The binder covers a mixed surface on a thioesterase domain-containing protein from Pezizomycotina: a stretch of strand, the helices beside it, and the loops around them. The design is a 91-residue helical minibinder. All structures and binding effects described here are computed, not measured.

Target sequence: MRRNSPIYEFLLSDILLVSASKGVVTARLPVKLCHLNSKGTLHGTVSACLTDWAGGLAIATHGREKTGVSTDIHTTFLSTAKEGDVLEIEGRTDKVGGTLAFTSVEIRKVGEDGASGVVAMGSHTKYVKQ

Starting binder: SLVERAMVEKLEARVKKMTVALNEYLTRLRRAGIRSSKLKNATIDFTISKAAYKNALEENGDDDKLMLKRVRQMLDALDDAFEAIEEILNQ

Computed backbone of the complex, before any changes:
């Protein structure tokens, strides 16, 4: 189970977990000033943080007690978001083995259709052997 | 075992009661504009543990030891949530 993290608290204080099922979590995050780079668009570190966060929660829906340790986190930045946009984040386990769990994360803007609404895509692999 | 199954059923009933109460508090605190990161994190933990419980029920519902573990995970998250609520109410 996740516990308080200062990084998550700072960046994700307004995140809303919309739903969870085995291997899939969906959340929404309104974009605020603290999420922006100097040009007024979504900072890439926010997308990387969401890749970390959502991947970990997707694994947790399998019932594991320990969070494990990340072996890699990868984020590809595809488009921007601005203050006032709402992000929708989907984290999904692609494979949960005895030693490693693999997840995919998609981040998109609510209300924008098609590929132009995809802000970032990521992957997150954790060592889950207990 | 029959003892483990009886305990699962007892704790499932307790989860149901606590969930109703939790939702009532969440509604009142939301209407009052009261925010708590501790409560938010505990409710996320409860949502995740409920997903894990539902999946175990569907795939391994006759495994009494597993089901007991999953129900206890939900109760742990609910206990954290009520601890957070108690802290809010004592301010």
């Amino acid at each position: 189970m996740r516990r308080n993290s200062p990084i998550y608290e700072f960046l994700l204080s307004d995140i809303l977990l919309v739903s969870a099922s085995k291997g899939v979590v969906t959340a929404r995050l309104p974009v605020k000033l603290c999420h922006l780079n100097s040009k007024g668009t979504l900072h890439g570190t926010v997308s990387a943080c969401l890749t970390d966060w959502a991947g970990g929660l997707a694994i947790a829906t399998h019932g594991r007690e320990k969070t494990g340790v990340s072996t890699d986190i990868h984020t590809t930045f595809l488009s921007t978001a601005k203050e006032g946009d709402v992000l929708e984040i989907e984290g999904r386990t692609d494979k949960v083995g005895g030693t490693l769990a693999f997840t995919s994360v998609e981040i998109r803007k609510v209300g924008e259709d098609g590929a132009s609404g995809v802000v970032a895509m990521g992957s997150h692999t954790k060592y889950v052997k207990q | 075992s029959l003892v483990e199954r009886a305990m699962v059923e007892k704790l499932e009933a307790r989860v149901k009661k606590m969930t109703v109460a939790l939702n009532e508090y969440l509604t009142r605190l939301r209407r009052a504009g009261i925010r708590s990161s501790k409560l938010k994190n505990a409710t996320i933990d409860f949502t995740i543990s409920k997903a894990a419980y539902k999946n175990a029920l569907e795939e391994n519902g006759d495994d009494d030891k597993l089901m007991l573990k999953r129900v206890r995970q939900m109760l742990d998250a609910l206990d954290d949530a009520f601890e957070a609520i108690e802290e809010i109410l004592n301010q």

Binder helix 2 lies across target L17, A20, L57, A60 and T61, with salt bridges to target D14, K22 and E65 around the rim. Each trial edits the binder and is compared with the template, the best design so far.

Trial 1 combines R35->H, N55->D and Q73->E. Loop residue R35 forms a salt bridge with target D14, N55 on helix 2 touches target K22, and Q73 on helix 3 hydrogen-bonds to the target G63 backbone. Predicted binding is much weaker. The variant has no reliable placement on the target, so contacts cannot explain the loss.

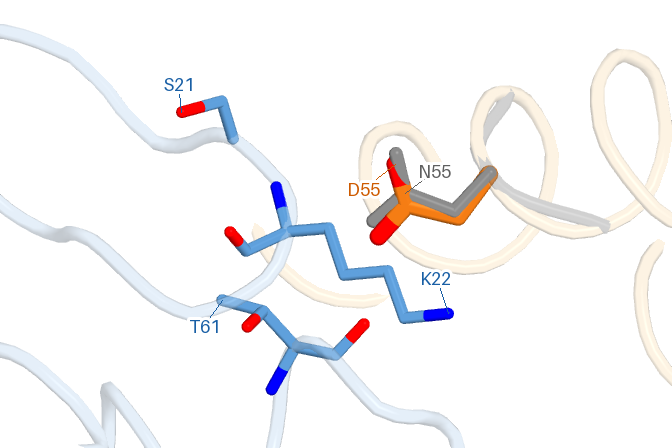
N55->D, laid onto the template's pose near target S21, K22 and T61, with the old side chain gray, the new one orange and target residues blue. Each close-up shows one of several predicted models, with close polar atoms joined by dashes; some don't hold up in repeat predictions, and the text doesn't count them.

Trial 2 makes I44->V and D80->N. I44 on helix 2 rests against target L17 and L57, while D80 on helix 3 has no lasting contact. Predicted binding weakens. V44 keeps L57 but loses L17, and N80 stays off the target. Valine, one carbon shorter, probably cannot span both leucines.

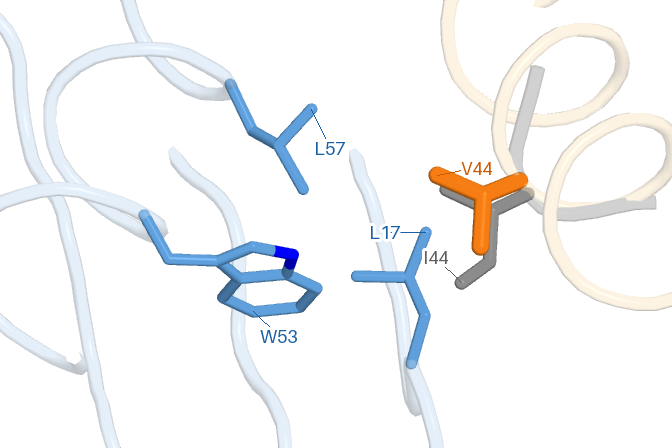
I44->V with target L17, W53 and L57.

Trial 3 brings V20->A on helix 1, with N41->W and T43->I on helix 2. Only N41 reaches the target, grazing its N4 and E9. Predicted binding is stronger, and all three edits enter the template. W41 lies against target N4, Y8, L12, I15 and W53 and hydrogen-bonds to E9, while A20 and I43 make no steady contact. Covering nonpolar surface with the indole may help, but no edit is isolated.

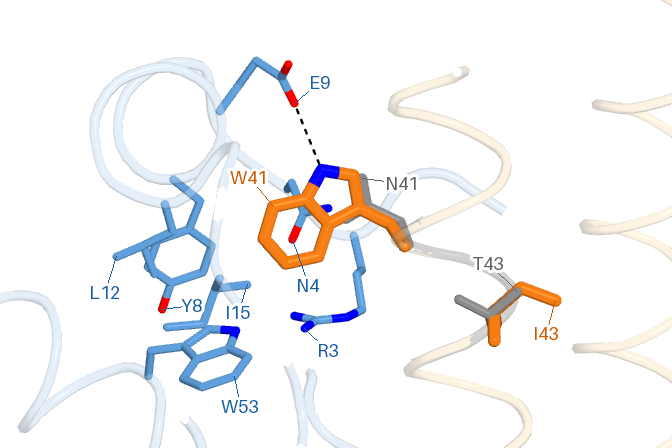
N41->W and T43->I with target Y8, E9, L12, I15 and W53.

Trial 4 pairs S37->E with I44->M, both on helix 2. S37 hydrogen-bonds to target E9, and I44 here touches target L17. The result is weaker predicted binding. E37 meets target S13 instead, M44 contacts target L17 and W53, and binder W41 loses its bond to E9. Bringing an acid near that glutamate may be the cost, as may the more flexible methionine.

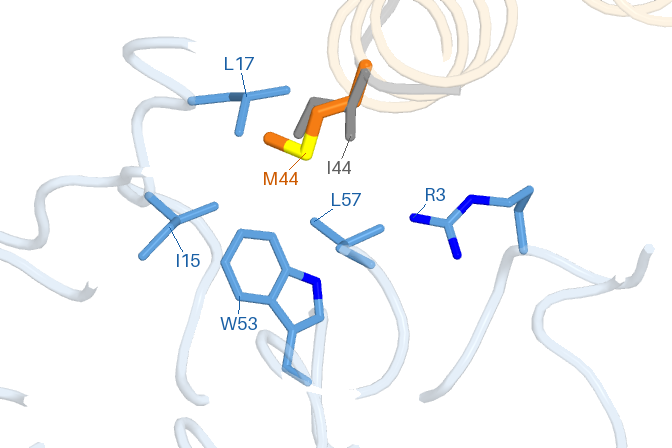
I44->M with target L17, W53 and L57.

Trial 5 makes S37->N, T47->E and A51->N along helix 2. S37 bonds to target E9, T47 touches target L17, and A51 sits against target A20 and S21. Predicted binding falls sharply. N37 keeps its bond and N51 adds one to the A20 backbone, but E47 only skims L17, which binder I48 also loses. A charge beside this leucine is probably unfavorable, and asparagine may crowd position 51.

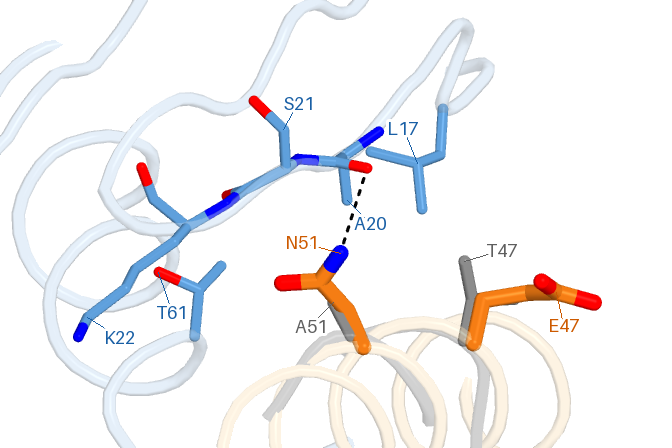
A51->N and T47->E with target L17, A20 and S21.

Trial 6 tests K50->S and A52->V on helix 2. K50 has no steady partner, and A52 touches target T61. Predicted binding strengthens, and both edits carry forward. S50 stays free, while V52 reaches target G63 as well as T61. The added nonpolar bulk plausibly fills space at the end of this target helix, even though binder Q73 loses its bond to G63.

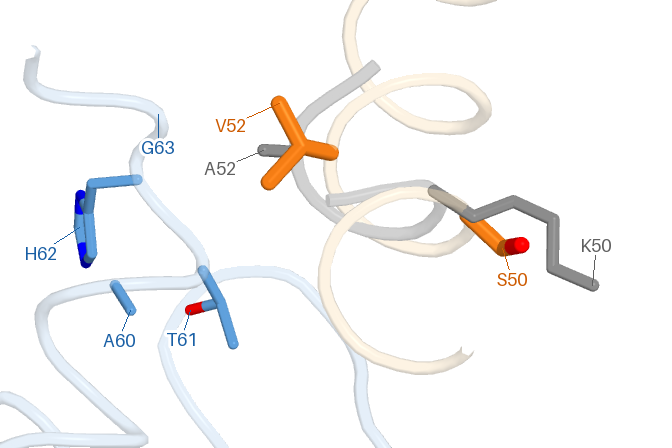
A52->V and K50->S with target T61 and G63.

Trial 7 combines W41->N, N55->D and D64->E. W41 covers target Y8, L12, I15 and W53 and bonds to E9, N55 touches target K22, and D64 on helix 3 is free. Predicted binding is about the same, so the template stays. N41 hydrogen-bonds to target E9 and the R3 backbone, D55 takes over the K22 salt bridge from binder E59, and E64 remains free. These exchanges may offset one another.

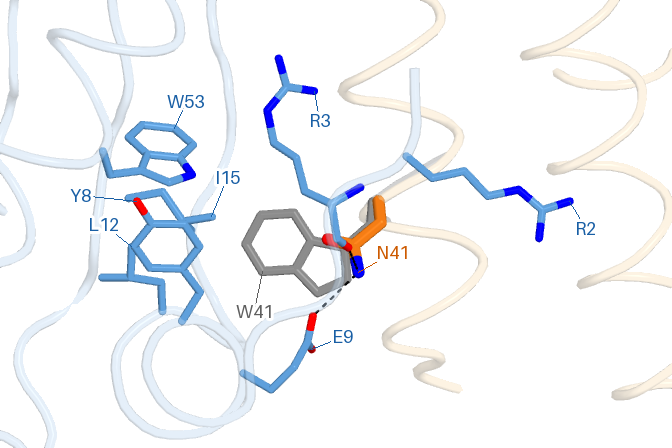
W41->N with target R3, Y8, E9 and W53.

Trial 8 joins K40->R to W41->N. K40 on helix 2 bonds to the backbone of target L12 and S13 and touches I15, while W41 has the same contacts as before. There is little change in predicted binding, and neither edit is kept. R40 forms a salt bridge with target E9 and still holds S13, and N41 bonds to E9. Either the new bridge compensates, or the ring matters less than its contacts suggest.

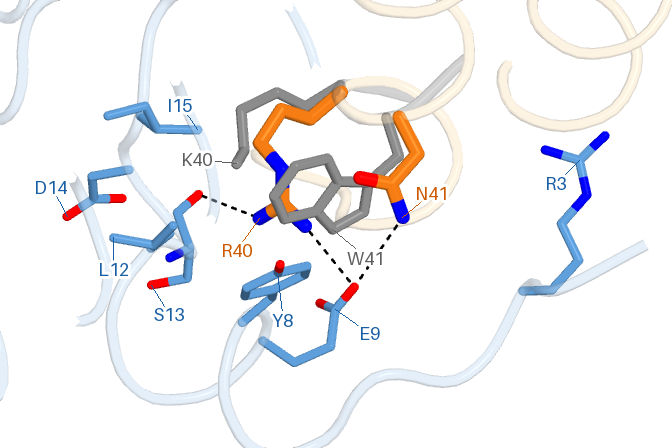
W41->N and K40->R with target E9, L12, S13 and I15.

Trial 9 makes D45->E and R70->P. D45 on helix 2 touches target M1, and R70 on helix 3 lies against target G63, bonding to its backbone. Predicted binding comes out weaker. E45 only brushes target R2, and P70 has no steady contact. Proline cannot donate the hydrogen bond and probably distorts the helix too.

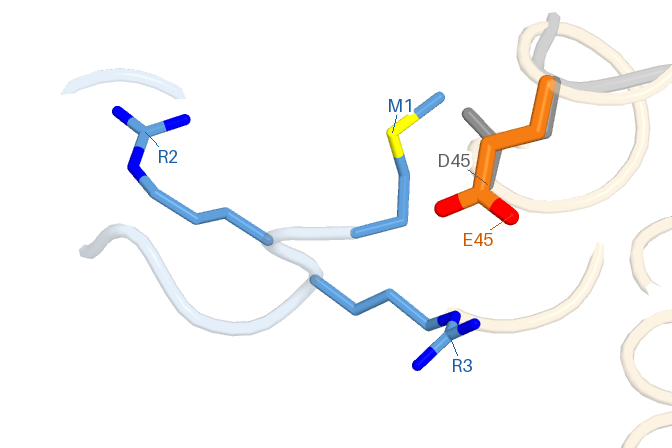
D45->E with target M1, R2 and R3.

Trial 10 tests S37->N, V52->S and R70->T. S37 bonds to target E9, V52 touches target T61 and G63, and R70 holds the G63 backbone. Predicted binding is far weaker. S52 keeps T61 and bonds to G63, but N37 and T70 make only glancing contacts, and binder R35 loses its bridge to target D14. Both ends of the interface appear to loosen.

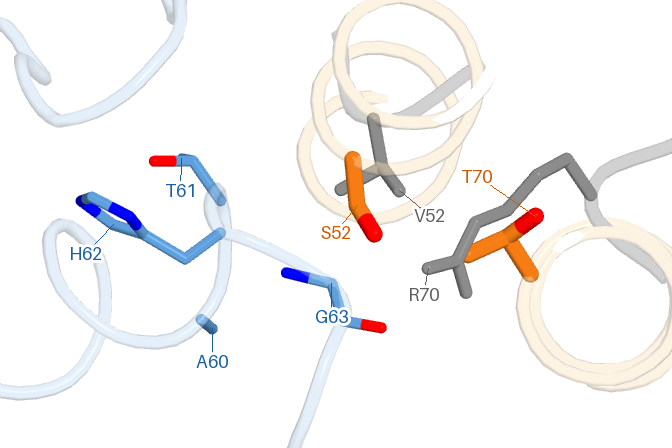
V52->S and R70->T with target T61 and G63.

Trial 11 pairs T47->I with L89->K. T47 touches target L17, and L89 on helix 3 makes no steady contact. Predicted binding becomes stronger, and the template takes both edits. I47 spreads over target L17, S19 and A20, while K89 stays away. Helix 1 also engages: binder N23 meets target L16 and the L17 backbone, and binder R30 bonds to the target S13 backbone. Trading a hydroxyl for hydrocarbon likely suits this strand.

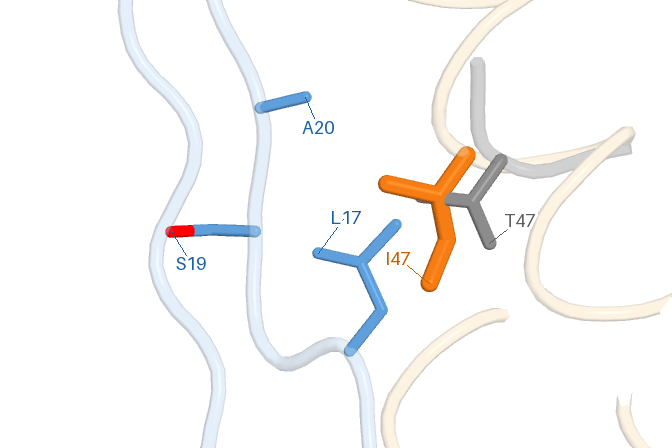
T47->I with target L17, S19 and A20.

Trial 12 combines T27->V, W41->N and A51->P. T27 on helix 1 grazes target L16, W41 now touches target R3 and bonds to E9, and A51 meets target A20 and S21. Predicted binding holds level, leaving the template as it is. V27 settles against L16 and P51 adds target T61, while N41 keeps only faint contacts. Small gains and losses may cancel.

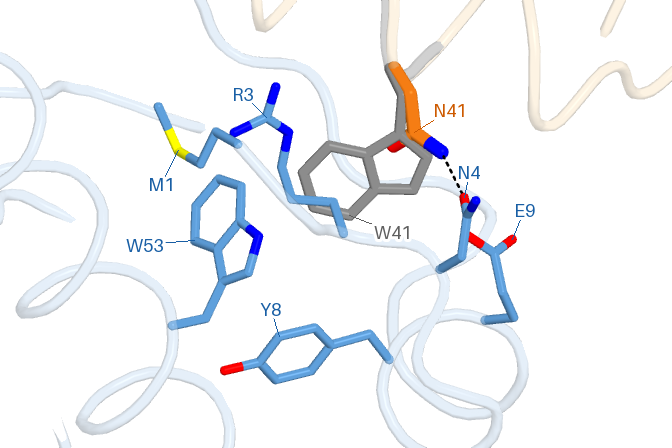
W41->N with target R3, N4 and E9.

Trial 13 makes R35->E, N55->S and Q73->V. R35 pairs with target D14 but lies near the like-charged target K32, N55 touches target K22, and Q73 skims target E65. Predicted binding is essentially unchanged, and the template stands. E35 now faces a like charge in D14, S55 keeps K22, and V73 has no steady contact. Tolerance of the charge reversal suggests that this bridge, between opposite target charges, contributes little.

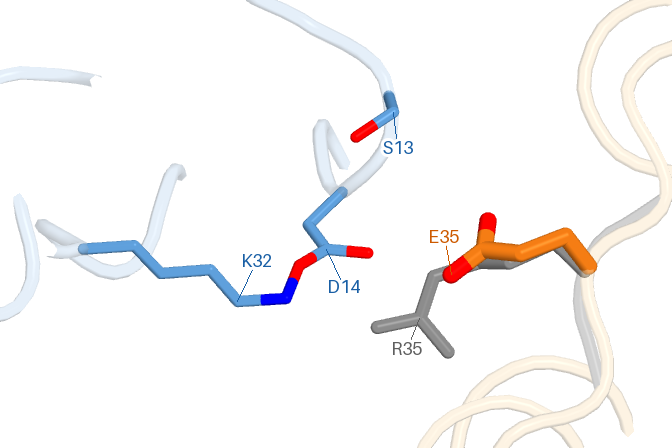
R35->E with target S13, D14 and K32.

Trial 14 tests I44->D, E59->Q and R70->W. I44 contacts target L17 and L57, E59 on helix 2 bridges to target K22, and R70 bonds to target G63. A large drop in predicted binding follows. D44 loses L57, Q59 loses the bridge, W70 touches G63 without the bond, and binder N23 and R30 lose the contacts gained in trial 11. Burying a carboxylate beside a leucine is a likely cause, though the edits share the blame.

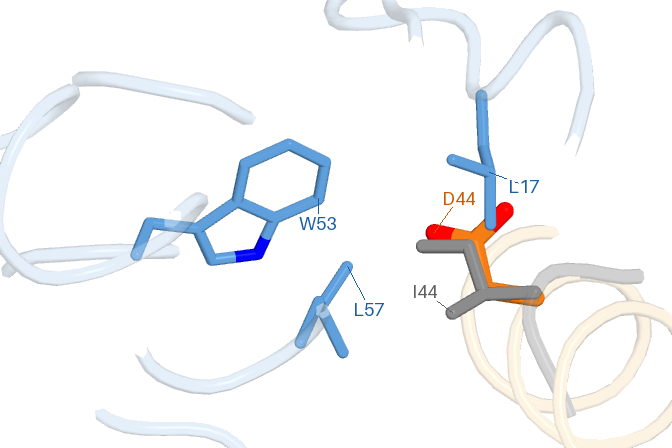
I44->D with target L17, W53 and L57.

Trial 15 makes W41->N and I47->T. W41 contacts target R3 and E9, and I47 covers target L17, S19 and A20. Predicted binding is weaker. N41 only grazes R3, T47 retains just L17, and the same helix 1 contacts disappear. Since W41->N was tolerated in other combinations, losing the isoleucine is the likelier cause.

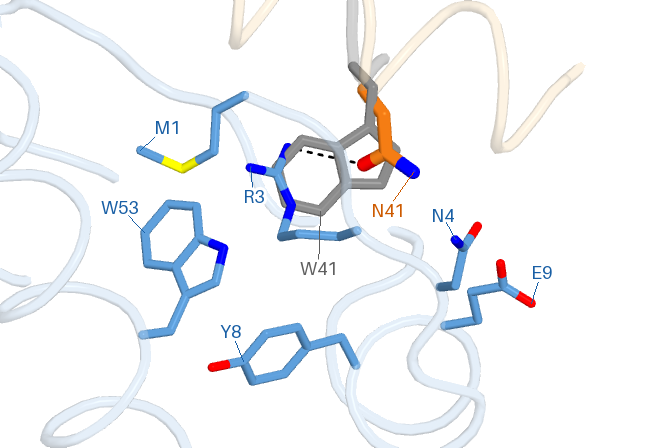
W41->N with target R3, N4 and E9.

Trial 16 pairs R30->Y with I48->S. R30 on helix 1 bonds to the backbone of target S13, D14 and I15, and I48 on helix 2 nestles among target L17, L57, A60 and T61. The pair weakens predicted binding. Y30 still touches D14 but bonds only to S13, and S48 makes just faint contacts. Serine probably leaves the nonpolar center underfilled, while tyrosine cannot match arginine's spread of hydrogen bonds.

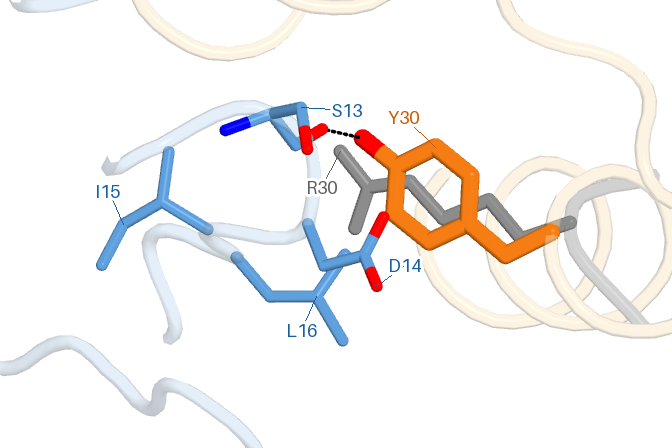
R30->Y with target S13, D14 and I15.

The best design is the template from trial 11, carrying V20->A, N41->W, T43->I, T47->I, K50->S, A52->V and L89->K. Its modelled interface is confident, and its predicted binding is much stronger than that of the start.

Final binder: SLVERAMVEKLEARVKKMTAALNEYLTRLRRAGIRSSKLKWAIIDFIISSAVYKNALEENGDDDKLMLKRVRQMLDALDDAFEAIEEIKNQ

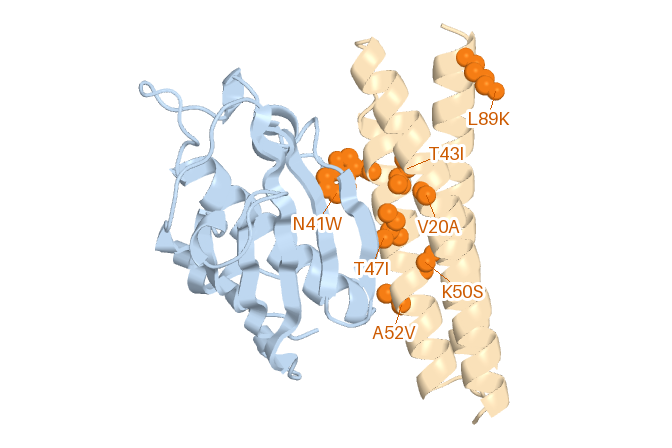
The final complex, with the target pale blue, the binder pale orange and side chains that differ from the start as orange spheres.

For this target, the predictions favor a nonpolar face on binder helix 2, though edits always came in groups and individual roles are inferred. Isoleucines at 44, 47 and 48 cover the patch around target L17, A20 and L57, with compact A51 beside the target strand and V52 against target T61 and G63.

Around that center, the predictions favor hydrogen-bond donors: binder N23, R30, K40 and R70 for the target backbone, and S37 for target E9. Binder positions 35, 41, 55 and 73 appear more forgiving, although one combined change at 35, 55 and 73 fared very poorly. The changes to avoid are acids or smaller side chains at 44, 47 and 48, polar replacements at 51 and 52, and giving up the bond from R70 to target G63.